A tryptophan on one of the target's helices is the most distinctive residue of this site, which also offers aliphatic side chains, serines and several charged groups. The target is a carrier domain-containing protein from Actinomycetes, possibly just one domain of it, and the binder is a helical minibinder of 94 residues. All structures and binding outcomes here are computational predictions, and none comes from an assay.

Target sequence: MEANELKSVESTVLEAWCGALGLDVVAPDVPFAALGGDSMRAVRVLSRLWRELGVELPVHTLGNDTTAAELATAVRAHMSGPTA

Starting binder sequence: SARPVRRKIMKKFGKIEKYKKEYEKINQEIANIISVLLTAMKEGDLFAIVTVIQFLLKAVPDDTKLNRKFRKDLKKLKKLARKAIELEAEEAAQ

Co-folded model of the target and the binder:
């Protein structure tokens, strides 16, 4: 159960990054800004994660140096804290 | 229903465009973020509207008359967007 939820979170984050960045695939360990990320694309990612996963992250969770793997970890941490 | 609230949000569109023009003269970075807000409003993306407003409230200090007025209008718009989100969530749960 938890393993499947982990893959769903990671997939959702990677899809959000691909969508916002206009890329077909994203390496999960490359910083957001290095892939062409900016404030506008960060909005697209964070708002999509909120809509799809129900997780409203603080706006600074996705910064220039944040990787997709790190964002997925932050999403999971947030989901574990707020139950219900 | 969220439709009346969404209509109130869209009535704010012209005012937000006016702020974009004001900030183009002062701080192009803020004007660029306002453009993202306008796009989110056109798309009806309530989550993006709230998210962009939170970026704007962090970027626009509470110091000048223009900044204070803009921040006040952003808080009102954010409240409307959050209300619309709540109403749509309640409808989806039925």

Each variant is made from the best design so far and compared with it. A substitution is carried forward only where stated.

## Variant 1: R82L

Binder Arg82, on helix 4, forms a salt bridge with Glu56 in a target loop. Here R82L sharply lowers predicted binding. The binder can no longer be placed on the target with confidence, perhaps because leucine offers the glutamate no polar partner.

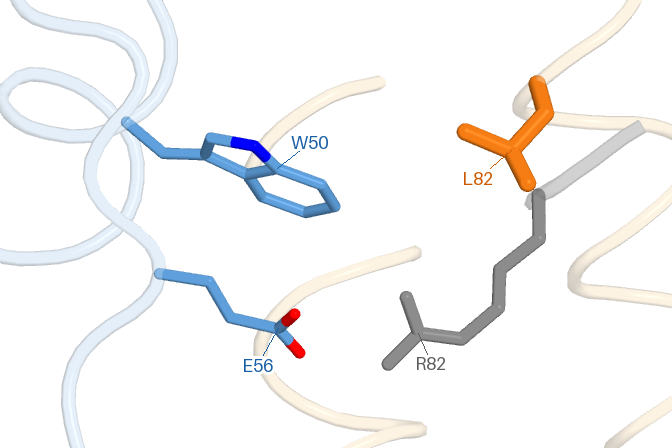
R82L beside target Trp50 and Glu56, with the old side chain gray, the new one orange and target residues blue. In every panel, a dashed line is a polar contact in that particular model; the description keeps to bonds found in a majority of the models.

## Variant 2: D45Y

Binder Asp45, in the loop between helices 2 and 3, forms a salt bridge with target Arg51. The D45Y variant is predicted to be far less able to bind. No reliable complex emerges, and loss of the negative charge is a plausible cause.

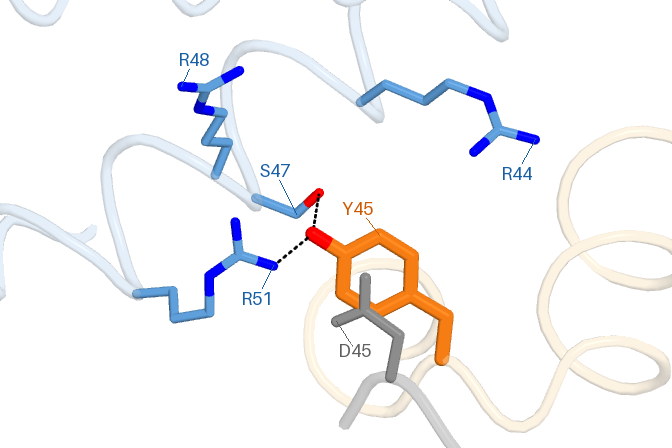
D45Y near target Arg44, Ser47, Arg48 and Arg51.

## Variant 3: F55R

Binder Phe55, on helix 3, rests against target Val43, Leu46 and Val59. The computed effect of F55R is reduced target engagement. Arginine trades that packing for a hydrogen bond to target Ser39, probably a poor exchange on a nonpolar patch.

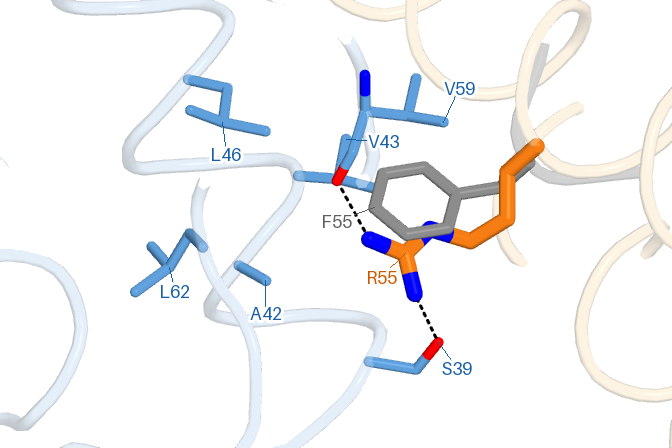
F55R among target Ser39, Val43, Leu46 and Val59.

## Variant 4: V52A

Binder Val52, also on helix 3, touches target Val43. Here V52A greatly raises predicted binding, and it is carried forward. Alanine still touches Val43, while binder Phe55 now also reaches target Ala42. The smaller side chain may let the helix settle more snugly against the target.

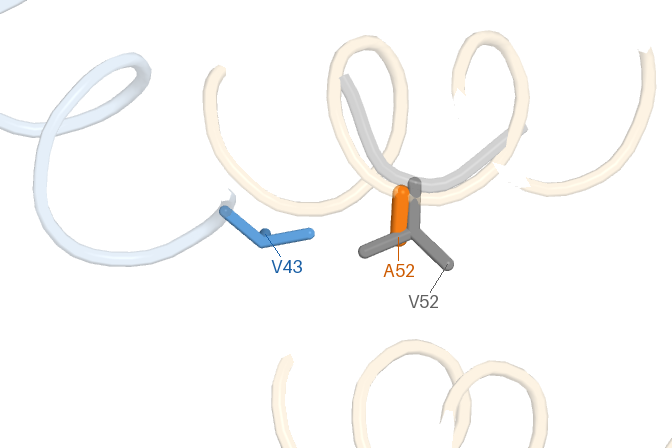
V52A beside target Val43.

## Variant 5: K58Y

Binder Lys58, further along helix 3, only grazes target Val59 and His60. The K58Y variant is expected to bind about as well as the best design so far. Tyrosine lies more fully against both residues, but the extra contact seems to add little.

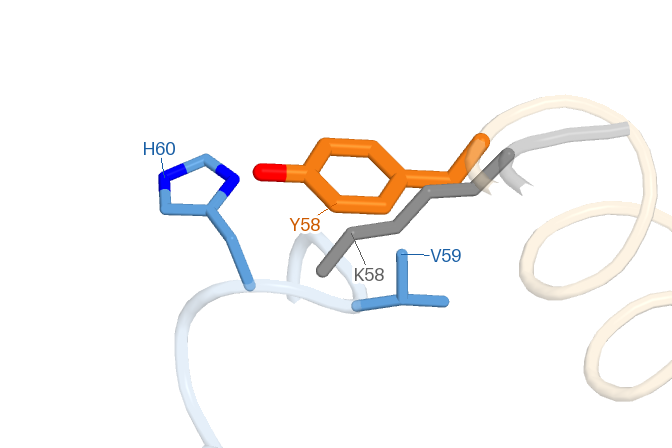
K58Y beside target Val59 and His60.

## Variant 6: R82Y

This substitution puts tyrosine in place of binder Arg82, the salt-bridge partner of target Glu56. With R82Y, modelled engagement is comparable to that of the best design so far. The ring lies against target Trp50 and Glu56, and the tyrosine hydrogen-bonds to the glutamate, which may compensate for the lost charge pair. Leucine cannot make that bond, although it was tried without V52A.

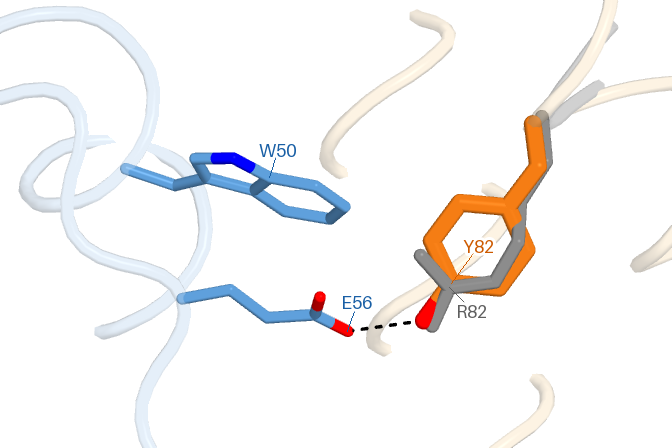
R82Y beside target Trp50 and Glu56.

## Variant 7: A52M

Binder Ala52 meets target Val43 with just a methyl group. Here A52M lowers predicted binding by a wide margin. Methionine touches target Met40 as well as Val43, and the surrounding contacts shift. Binder Ile33 gains target Met40, binder Val36 loses target Val43, and binder Phe55 exchanges target Ala42 and Leu46 for Ser39 and Met40. The added bulk probably pushes the binder out of its close fit.

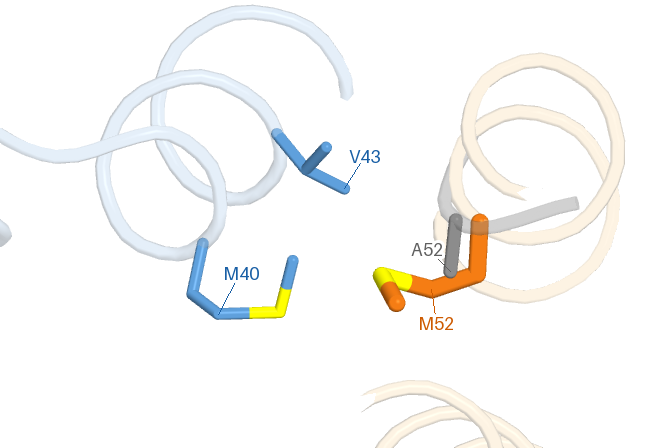
A52M beside target Met40 and Val43.

## Variant 8: F55I

In the best design so far, binder Phe55 covers target Ala42, Val43, Leu46 and Val59. The F55I variant is predicted to be about equally able to bind. Isoleucine keeps all but Leu46, and binder Gln54 picks up target Val59, suggesting that an aromatic ring is dispensable here.

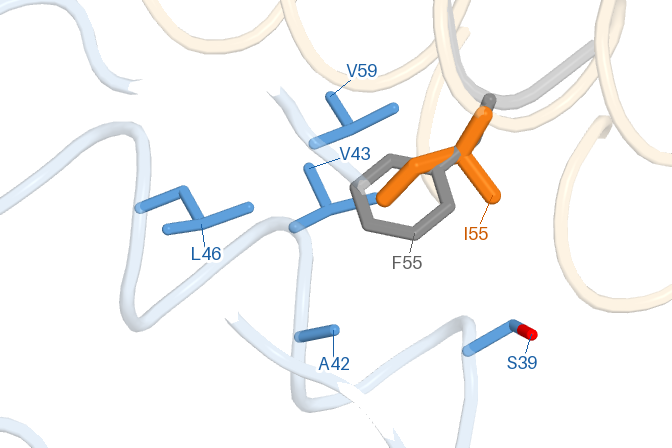
F55I among target Ala42, Val43, Leu46 and Val59.

## Variant 9: F55M

Flexible methionine replaces binder Phe55 over the same nonpolar patch. F55M has little computed effect on target engagement. Like isoleucine, methionine contacts target Ala42, Val43 and Val59, which appears to be enough.

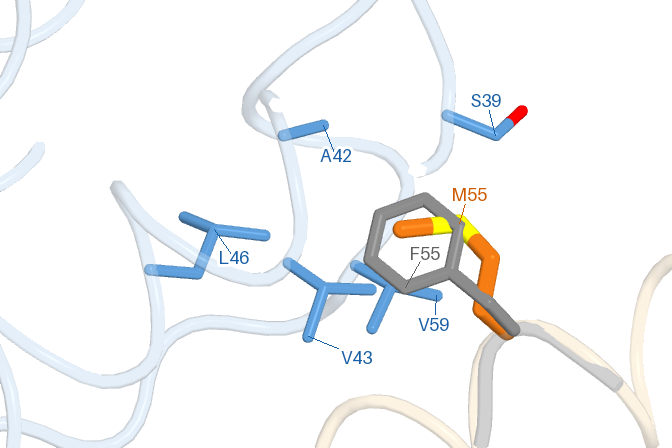
F55M among target Ala42, Val43, Leu46 and Val59.

## Variant 10: F55D

Short, negatively charged aspartate takes the place of binder Phe55 on that patch. Here F55D steeply lowers predicted binding. The binder's placement becomes uncertain, likely because burying a carboxylate against hydrocarbon strips away its water and gives little back.

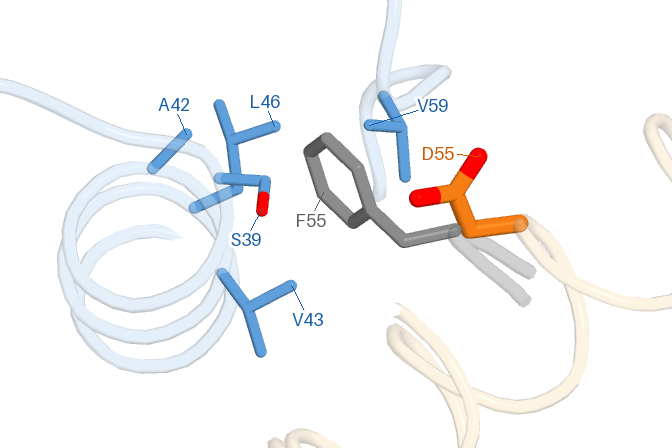
F55D near target Ala42, Val43, Leu46 and Val59.

## Variant 11: A52K

Lysine replaces binder Ala52 at its contact with target Val43. The A52K variant is expected to be far less able to bind. There is no dependable bound structure to inspect, but a long, charged side chain is presumably hard to fit where even valine fares much worse than alanine.

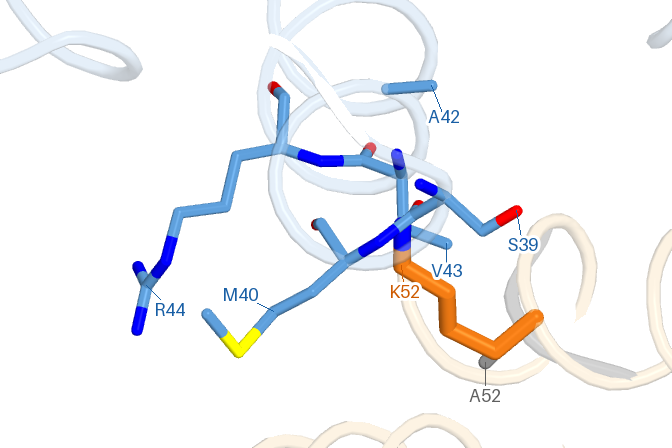
A52K laid onto the earlier design's pose, near target Ser39, Met40, Val43 and Arg44.

## Variant 12: F55V

Valine is much smaller than binder Phe55, whose ring spans target Ala42, Val43, Leu46 and Val59. With F55V, modelled engagement stays comparable to that of the best design so far. Only the Val43 and Val59 contacts remain, so modest nonpolar coverage apparently suffices.

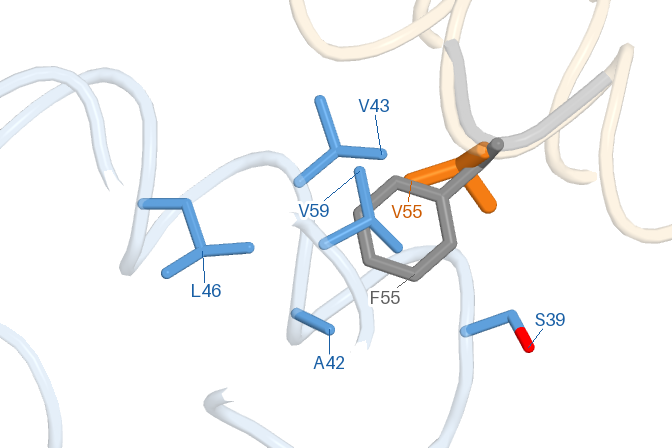
F55V among target Ala42, Val43, Leu46 and Val59.

## Variant 13: F55R

Arginine again replaces binder Phe55 on the nonpolar patch, this time with Ala52 in the binder. Here F55R strongly lowers predicted binding. Arginine touches target Val43 and Val59 and hydrogen-bonds to the Val59 backbone. Valine touches the same residues without penalty, which points to the buried charge as the likely cost.

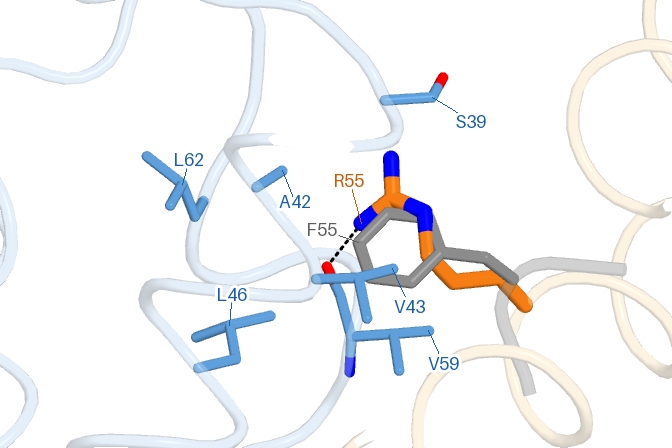
F55R among target Val43, Leu46, Val59 and Leu62.

## Variant 14: D45W

Tryptophan replaces binder Asp45, the loop residue paired with target Arg51. The D45W variant is predicted to be less able to bind. The indole finds no lasting contact with the target. As with tyrosine, an aromatic ring seems unable to stand in for the salt bridge.

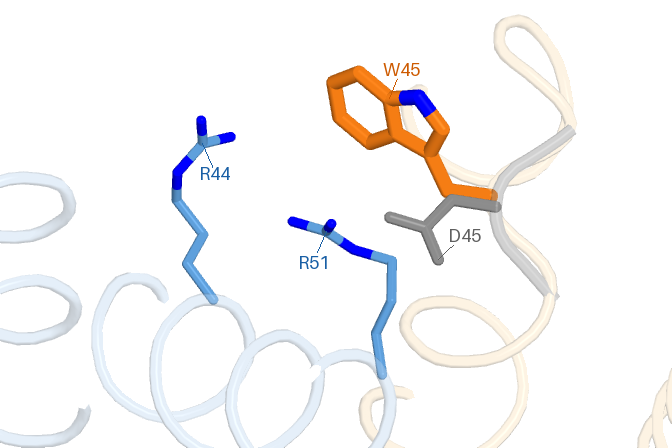
D45W near target Arg44 and Arg51.

## Variant 15: K58M

Binder Lys58, which brushes target Val59 and His60, becomes an uncharged residue of similar length. K58M leaves computed target engagement about where it was. Methionine sits against both residues, and binder Gln54 gains contact with target Val59. Together with the tyrosine result, this suggests a tolerant position.

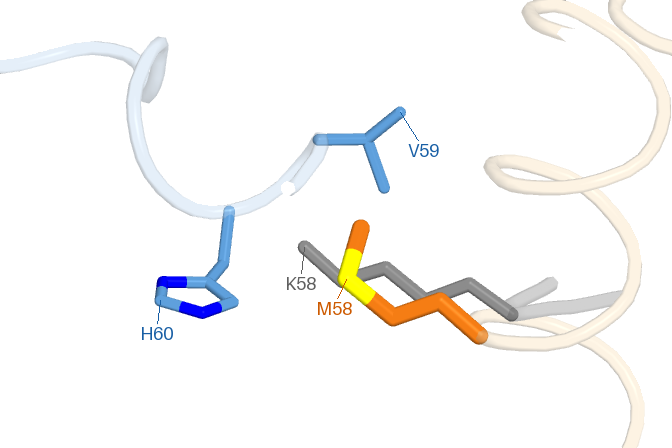
K58M beside target Val59 and His60.

## Variant 16: A40V

Binder Ala40, on helix 2, has no consistent contact with the target. Here A40V raises predicted binding, and it is carried forward. Valine itself only skims target Met40 and Arg44. However, binder Val36 gains target Ser39, binder Thr39 gains target Met40, and binder Glu43 recovers the salt bridge to target Arg44 seen in the starting design. The benefit may therefore come indirectly, from better seating of helix 2.

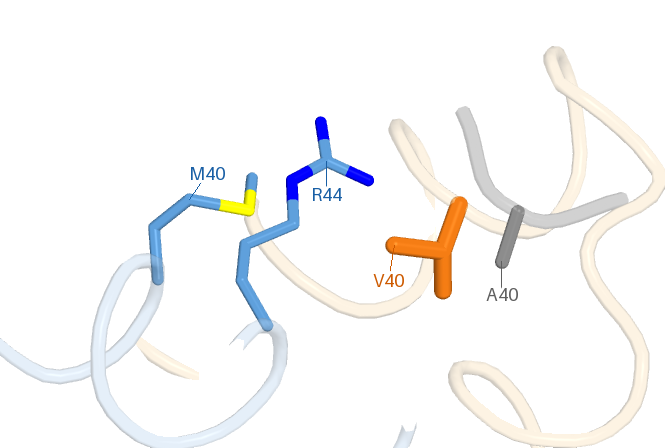
A40V near target Met40 and Arg44.

## Variant 17: F47Y

Binder Phe47, early in helix 3, lies against target Ser47, Trp50 and Arg51. The F47Y variant is expected to bind about as well as the best design so far. Tyrosine keeps the same contacts, so the ring probably does the work and the hydroxyl matters little.

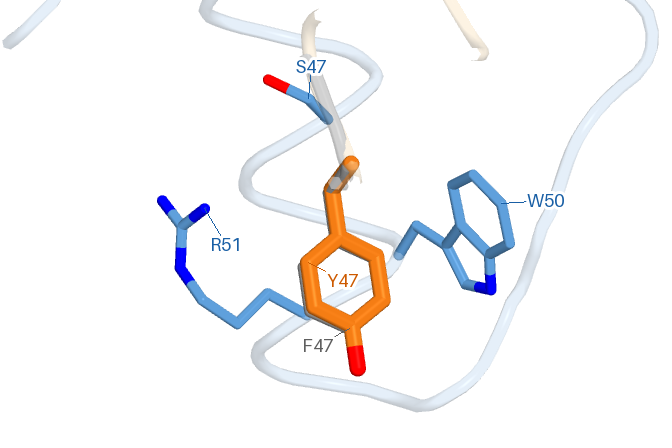
F47Y beside target Ser47, Trp50 and Arg51.

## The final design

The best design overall is A40V/V52A, which is predicted to bind far better than the starting design and has a confidently modelled interface.

Final binder sequence: SARPVRRKIMKKFGKIEKYKKEYEKINQEIANIISVLLTVMKEGDLFAIVTAIQFLLKAVPDDTKLNRKFRKDLKKLKKLARKAIELEAEEAAQ

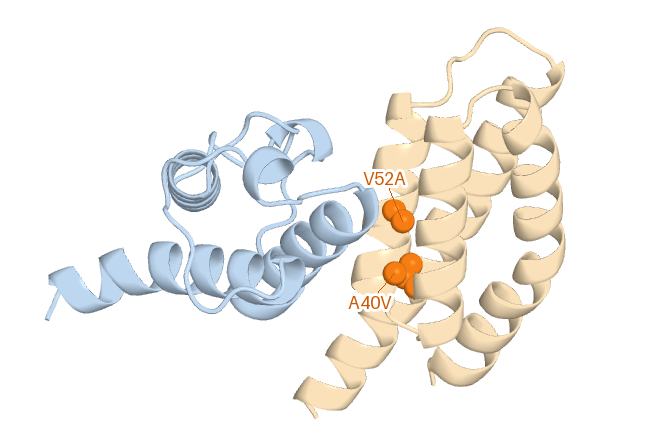
The whole final complex, with the target pale blue, the binder pale orange and the A40V/V52A side chains as orange spheres.

## What this target wants

The predictions favor a binder whose helix 3 fits closely over the target's nonpolar surface around Val43. Binder position 52 does best small, with alanine well ahead of valine, methionine and lysine. Binder position 55 needs a hydrophobic side chain facing target Val43 and Val59, and phenylalanine, isoleucine, methionine and valine serve about equally. Target Trp50 is met by binder Phe47, where tyrosine also works, and by binder Val50 and Ile85, which were not varied. Binder position 58 accepts lysine, tyrosine or methionine.

On binder helix 2, valine is favored over alanine at position 40, apparently because it helps its neighbors engage target Ser39, Met40 and Arg44. Binder position 82 seems to need a polar partner for target Glu56, either arginine or tyrosine. Aspartate is the best residue tried at binder position 45, although its salt bridge to target Arg51 is not among the final model's main contacts.

On the binder, the predictions argue against bulk at position 52, charge of either sign at 55, large aromatic residues at 45 and leucine at 82.